Biochemist: This site on bacterial shikimate kinase mixes aromatic side chains with acidic and polar groups, so a binder must cover rings while accommodating charges and hydrogen bonds. How does a nanobody manage both?

The target is: MSRVLITGMSGTGKSTALEKLGERGYRVVDTDSEKWSHWVFLPDGSTDWVWREEAIIKLLTEHQQGTLFVAGCKSNQGKFYNLFDHVVLLSAPASVILPRIASRENNTYGKSPEERDCILRNLAEIEPLLRVTATTEIDASAPIDEVVRQLENLAKHYRRVY

The starting nanobody is: QVQLQESGGGLVQPGGSLRLSCAASGFTFSKYPMSWVRQAPGEGREWVSAIMSEDGKKYYADSVKGRFTIARDNVKNTLYLLMDSLKSDDTAVYYCARPSGYSYGFRLFLIWGQGTQVTVSS

Backbone model:
């Protein structure tokens, strides 16, 4: 039994890796949906899209058998790191991420100058924070099948020491 | 694509009322929190009010509490701002806004309409 968080910036291939793991028979949960995330109001007048905390606790505590892969990158995810056996950062440099986002046919996010600036700011400011809290980092510039293989190998090695 | 079109602005006297509307298209309106922001001449943009998508909870800046009411109609895909007891300090361009969508890290930006002018003149 293993619980793995796959986290990282947009364009690192979290969703693609998750889809391939699902095709291989693993339990997979993409948290970027209304089932797992919701809008919250912040004191500065802005809103944020964060995990539904009760739903995430229930998912992780009720998982009984096999490996569970959870993908997400939400500002409240750190509260739940102690419920994961592995917290995996998928990382890649801007030179890899920006072309991947620009080439997406079915997703318009990241195509405007404002969206690209937000991606670059998050990569520079947030990815280092994710790095210091991750249990493992995987180079997401590698071919997707190699990333998936590393995730599978990681899930076979229980690491319960926190 | 995502479109937000504000209307209902105009010239009013102090103490007057206006109702702003924002017609939304190109996205599932009911899934997004919506907000009003304003920009007075020579100033930055100021958050005015927000209404949440899931529970409909309403929030107001201190400067407008008790005078402004935000509302949404998820059947007509329309956001409203009812403005009462208008003051000269309320003179601004008012924008309808929603967050950009998916979180990519921890920061989002706003998608805005083109704005509607509200002028409160003595």
């Amino acid at each position: 039994m293993s619980r793995v968080l796959i986290t990282g910036m947009s364009g690192t291939g979290k969703s693609t890796a998750l889809e391939k793991l699902g095709e291989r028979g693993y339990r997979v949960v993409d948290t970027d949906s209304e089932k797992w995330s919701h809008w919250v109001f912040l004191p500065d007048g802005s809103t944020d899209w964060v995990w539904r905390e009760e739903a995430i606790i229930k998912l992780l505590t009720e998982h009984q058998q096999g490996t569970l892969f959870v993908a997400g990158c939400k500002s409240n995810q750190g509260k739940f790191y102690n419920l994961f056996d592995h917290v995996v950062l998928l990382s890649a440099p801007a030179s890899v991420i920006l072309p991947r986002i620009a080439s997406r046919e079915n997703n318009t996010y990241g195509k405007s100058p404002e969206e690209r600036d937000c991606i670059l700011r998050n990569l520079a400011e947030i990815e280092p924070l994710l790095r210091v809290t991750a249990t493992t980092e995987i180079d997401a510039s590698a071919p997707i099948d190699e990333v998936v293989r590393q995730l599978e190998n990681l899930a076979k090695h229980y690491r319960r020491v926190y | 694509q995502v479109q937000l079109q504000e209307s209902g602005g105009g010239l009013v006297q102090p103490g007057g009322s206006l109702r702003l509307s924002c017609a939304a298209s190109g996205f599932t309106f009911s899934k997004y929190p919506m907000s009003w922001v304003r920009q007075a001449p020579g100033e930055g943009r100021e958050w005015v009010s927000a209404i949440m998508s899931e529970d409909g909870k309403k929030y107001y800046a201190d400067s407008v509490k008790g005078r402004f009411t935000i509302a949404r109609d998820n059947v007509k895909n329309t956001l409203y701002l009812l403005m009462d007891s208008l003051k000269s300090d309320d003179t601004a361009v008012y924008y309808c806004a929603r967050p950009s969508g998916y979180s990519y890290g921890f920061r989002l930006f706003l998608i805005w309409g083109q704005g509607t002018q509200v002028t409160v003149s003595s």

Structural biologist: All structures and binding outcomes here are computed, not measured. Numbering is sequential along each chain, rather than by an antibody scheme. Initially, all three binding loops, the CDRs, meet target Trp39. CDR2 and framework Trp47 cover target Phe41, and CDR3 extends toward target Tyr109 and Ile126.

Biochemist: What does S103D do in CDR3?

Structural biologist: Ser103 grazes target Trp49, Cys73 and Lys74. Aspartate is predicted to weaken binding. It cannot be placed reliably, so contacts offer no explanation.

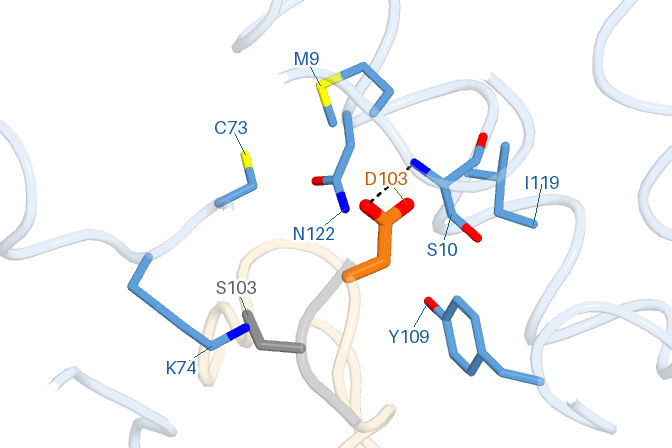
S103D is shown near target Ser10, Cys73 and Lys74, with the old side chain gray, the new one orange and target residues blue. Only one of the repeated predictions is pictured each time, with dashes for its possible hydrogen bonds; the discussion ignores those that don't recur across predictions.

Biochemist: And S103E?

Structural biologist: Replacing the same loosely engaged serine gives a better predicted binder, which becomes the template, the design later candidates build on. Glu103 only brushes target Ser10 and Asp32. Since aspartate has the same charge, reach may matter.

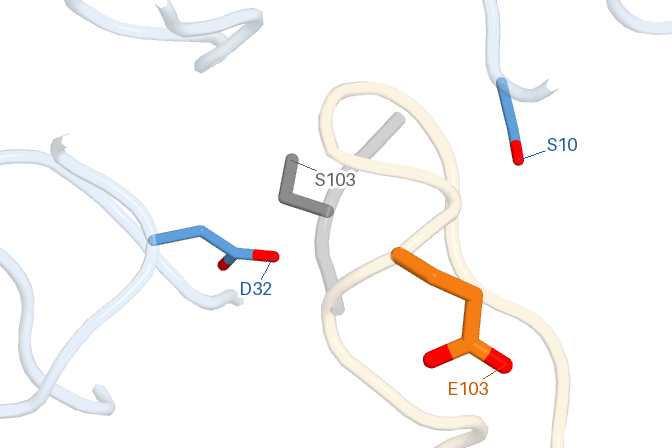
S103E is shown with target Ser10 and Asp32, the old binder laid onto the new pose.

Biochemist: What about F106L?

Structural biologist: Phe106 in CDR3 lies against target Cys73, Lys74, Ser75, Ile126 and Leu130. Leucine is disfavored by the calculation. Its placement is uncertain, though it may fill this surface less well.

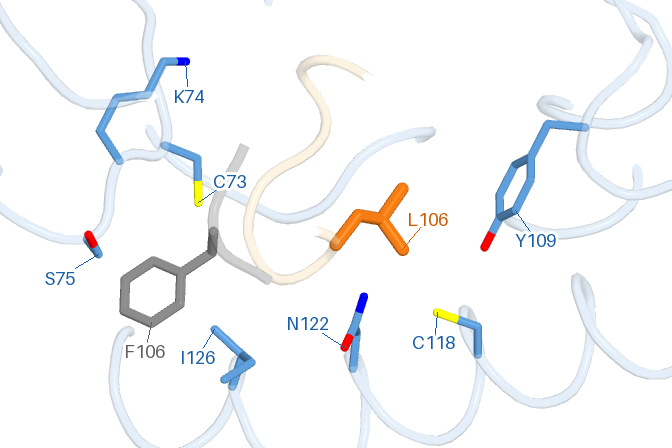
F106L is overlaid on the earlier pose beside target Lys74, Ser75 and Ile126.

Biochemist: How does P33G fare in CDR1?

Structural biologist: Pro33 rests on target Trp39 and Thr47. Glycine is predicted to destabilize the complex greatly. No dependable pose emerges, but losing the ring plausibly costs both packing and rigidity.

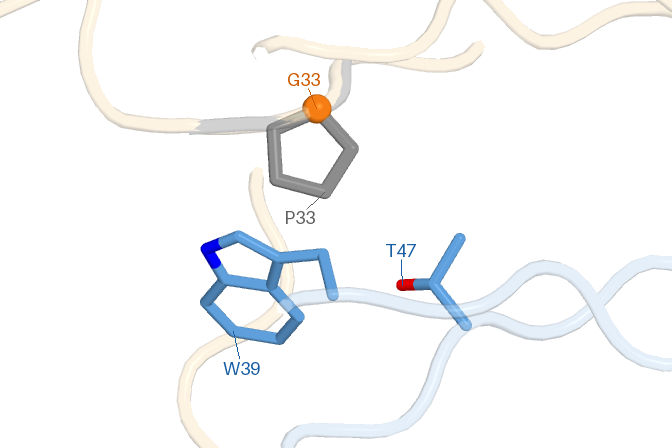
P33G is overlaid on the earlier pose beside target Trp39 and Thr47.

Biochemist: And S53H in CDR2?

Structural biologist: Ser53 just reaches target Trp39. This candidate is a much poorer predicted binder. Its geometry is unresolved; histidine may be too bulky here.

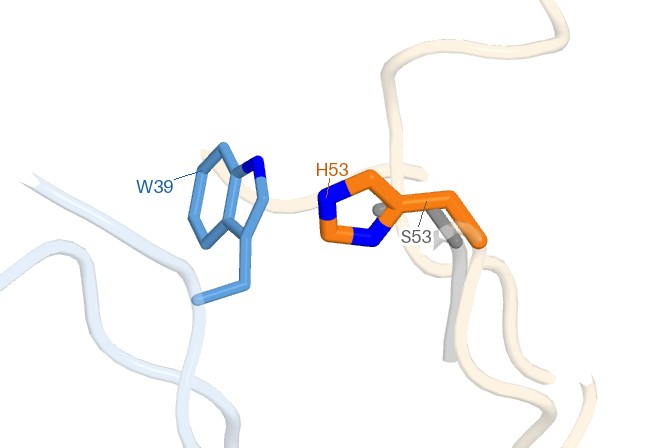
S53H is overlaid on the earlier pose beside target Trp39.

Biochemist: What happens with Y104E?

Structural biologist: Tyr104 in CDR3 contacts target Ser10 and Tyr109. The calculation disfavors glutamate, without settling on a pose. Trading aromatic surface for a charge may be the cost.

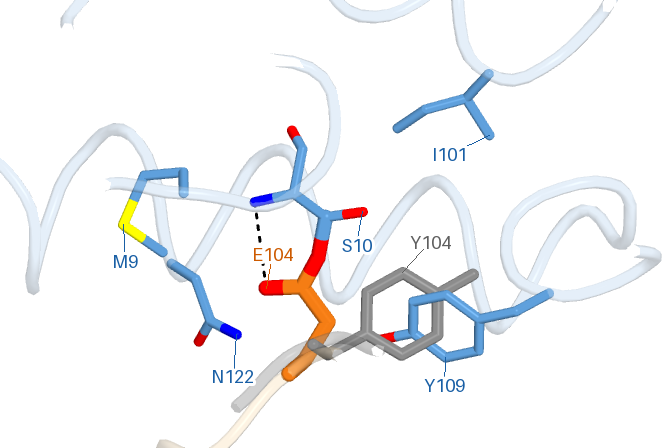
Y104E is shown near target Ser10, Tyr109 and Asn122.

Biochemist: And P99Q, at the start of CDR3?

Structural biologist: Pro99 also leans on target Trp39. Predicted binding weakens with glutamine. The new contacts are uncertain, but a flexible amide probably supports the indole less well.

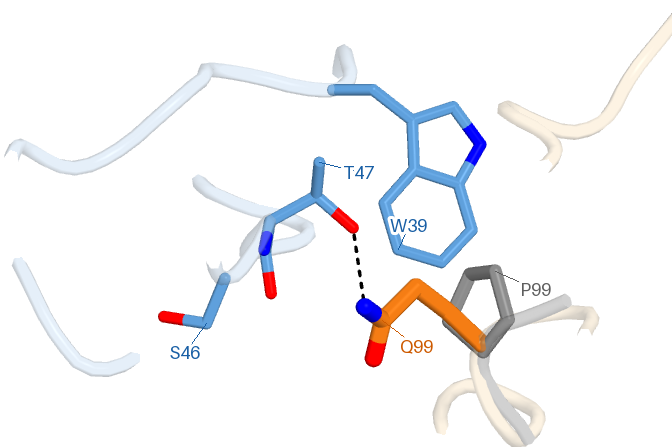
P99Q is shown with target Trp39, Ser46 and Thr47.

Biochemist: What does Y102R do?

Structural biologist: Tyr102 in CDR3 sits against target Asp32 and Trp49. Arginine is predicted to stabilize the complex greatly and joins the template. It meets target Trp39 and Trp49, suggesting attraction between its cation and their rings. Binder Phe106 also gains contact with target Cys118 and Asn122.

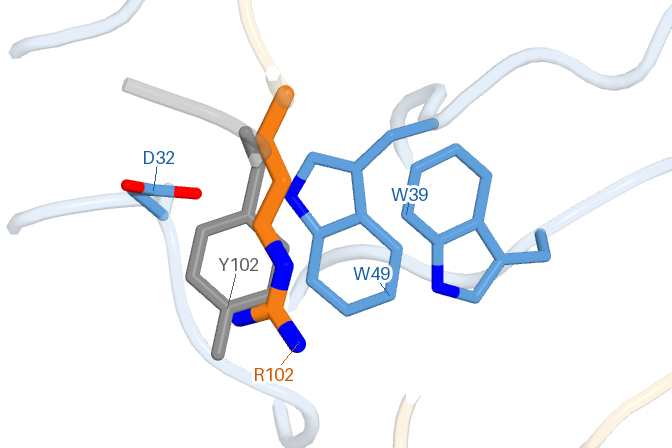
Y102R is shown with target Asp32, Trp39 and Trp49.

Biochemist: And the same exchange in CDR1, Y32R?

Structural biologist: Tyr32 borders target Trp39. Here arginine makes a poorer predicted binder. It still touches that tryptophan, but binder Met52 loses target Phe41, so tyrosine may seat the neighboring loops better.

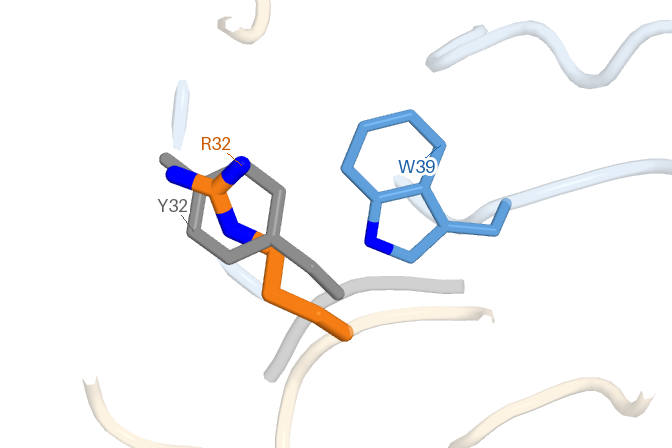
Y32R is shown beside target Trp39.

Biochemist: How about Y59W in CDR2?

Structural biologist: Tyr59 lies on target Phe41. Tryptophan is strongly disfavored by the calculation. It adds contact with target Asp44 and Gly45, and binder Trp47 trades target Phe41 for Ser46. Binder Arg107 loses its salt bridge to target Asp44, and binder Phe106 leaves target Cys118. The larger ring seems to displace useful neighbors.

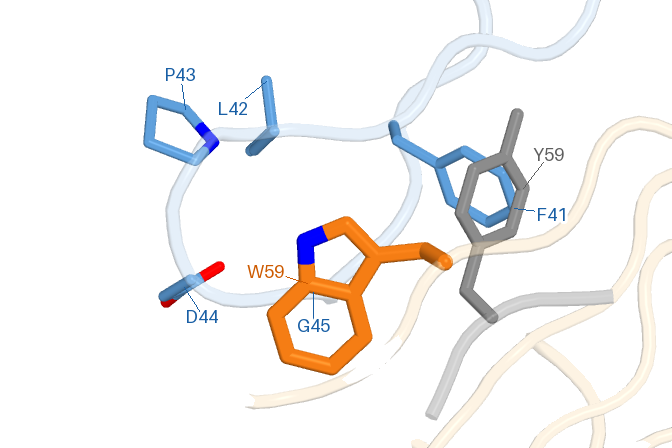
Y59W is shown with target Phe41, Asp44 and Gly45.

Biochemist: What about Y104R?

Structural biologist: In the current template, Tyr104 lies against target Cys73, Lys74, Ser75 and Ile126. Arginine is predicted to weaken binding. In a shifted pose, it hydrogen-bonds to target Ser10 and touches Tyr109, but approaches the target's Lys14 and Arg104. Repulsion and the displacement of binder Phe106 probably outweigh the new bond.

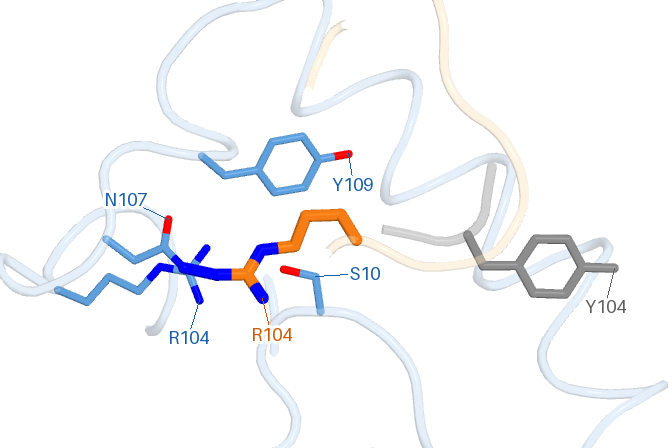
Y104R is shown with target Ser10, Arg104 and Tyr109, the old binder laid onto the new pose.

Biochemist: And R102I?

Structural biologist: Arg102 spans target Trp39 and Trp49. Predicted binding falls sharply with isoleucine. Both rings stay in contact, but the pose moves and binder Tyr104 loses target Lys74, Ser75 and Ile126. Hydrophobic contact alone apparently cannot replace arginine's charge and length.

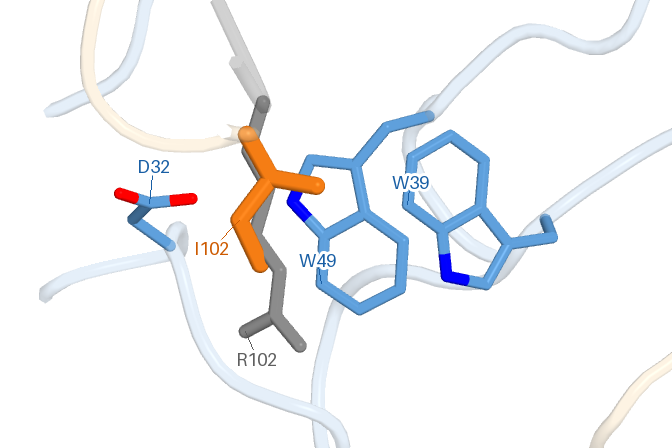
R102I is shown with target Asp32, Trp39 and Trp49.

Biochemist: What does Y59F do?

Structural biologist: It removes the hydroxyl from the tyrosine on target Phe41, and is predicted to destabilize the complex markedly. The ring contact survives, but the pose shifts and binder Phe106 leaves target Tyr109, Cys118 and Asn122. The contacts do not reveal why the hydroxyl matters.

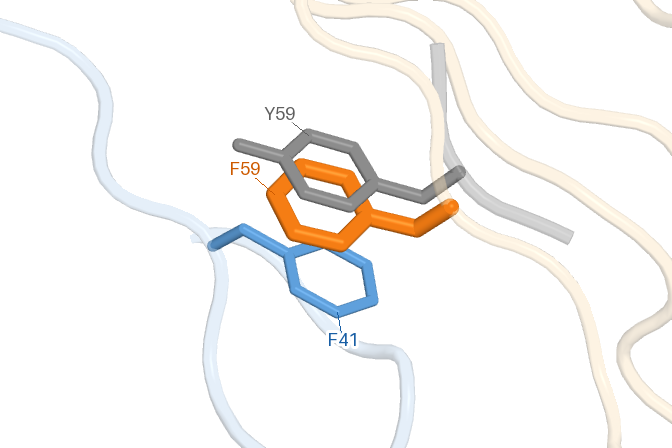
Y59F is shown beside target Phe41.

Biochemist: How does S100I fare in CDR3?

Structural biologist: Ser100 skims target Tyr109 and Cys118. The calculation favors isoleucine, and the substitution enters the template. It rests against target Glu115, probably giving that helix more surface to pack against.

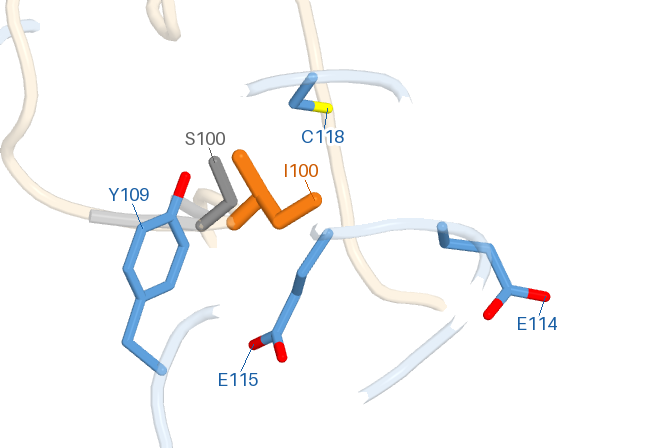
S100I is shown with target Glu114, Glu115 and Cys118.

Biochemist: What about F106M?

Structural biologist: Phe106 now contacts target Tyr109, Cys118 and Asn122. Predicted binding is essentially unchanged, so the template stays. Methionine keeps those partners and adds target Ile119, while binder Ile100 loses target Glu115. The effects may cancel.

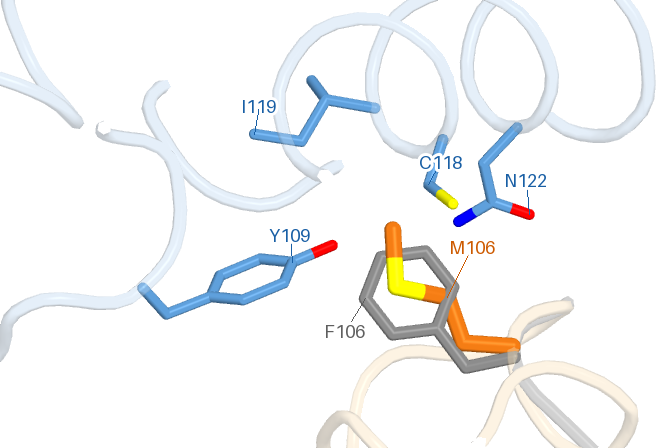
F106M is shown with target Tyr109, Cys118, Ile119 and Asn122.

Biochemist: And F106N?

Structural biologist: The phenylalanine has those same partners. Asparagine is predicted to strengthen binding and is carried into the template. It hydrogen-bonds to target Tyr109 and Asn122, while binder Glu103 gains packing against that tyrosine. Pairing these polar groups seems more useful than covering them.

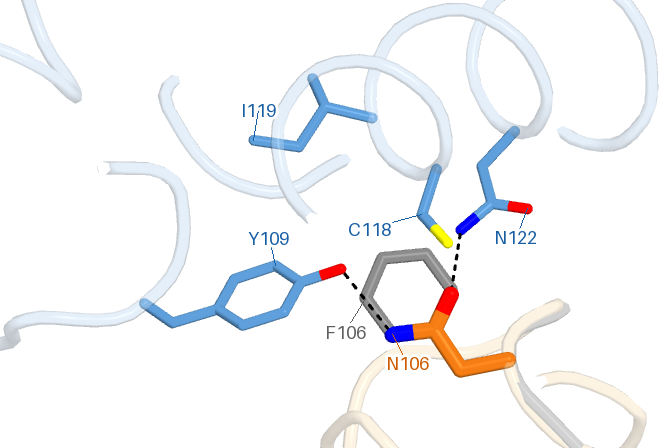
F106N is shown with target Tyr109, Cys118 and Asn122.

Biochemist: What happens with P33A?

Structural biologist: Pro33 still sits on target Trp39 and Thr47. Alanine gives a far poorer predicted binder. Both contacts persist, so they do not explain the drop. Together with glycine, this suggests that proline's ring shapes the loop.

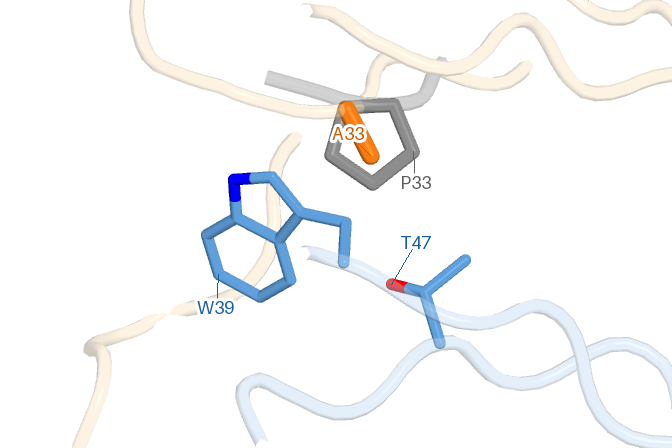
P33A is shown with target Trp39 and Thr47.

Biochemist: Which candidate ranks highest overall?

Structural biologist: S100I/Y102R/S103E/F106N is a far better predicted binder than the start, with a confidently modelled interface.

Its sequence is: QVQLQESGGGLVQPGGSLRLSCAASGFTFSKYPMSWVRQAPGEGREWVSAIMSEDGKKYYADSVKGRFTIARDNVKNTLYLLMDSLKSDDTAVYYCARPIGREYGNRLFLIWGQGTQVTVSS

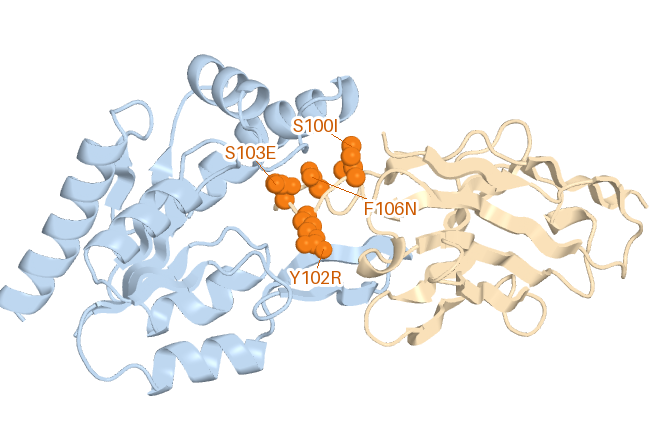
The whole final complex shows the target pale blue, the binder pale orange and the S100I/Y102R/S103E/F106N side chains as orange spheres.

Biochemist: So what does this target want from a binder?

Structural biologist: The predictions favor surrounding target Trp39 with binder Tyr32, Pro33, Pro99 and Arg102, the last also reaching target Trp49 and forming a salt bridge to target Glu34. Against target Phe41, they prefer tyrosine at binder position 59 over phenylalanine or tryptophan.

Elsewhere in CDR3, they favor hydrophobic Ile100 against the target helix bearing Glu115, the longer acid Glu103 beside target Ser10 and Tyr109, aromatic Tyr104 on the target's Lys74 and Ile126 patch, and an amide at 106 to bond with target Tyr109 and Asn122.

They argue against replacing either proline, adding histidine's bulk at binder position 53, or putting either charge at 104. Keeping a local contact is no guarantee, because a substitution can preserve its own partner while dislodging residues in another loop.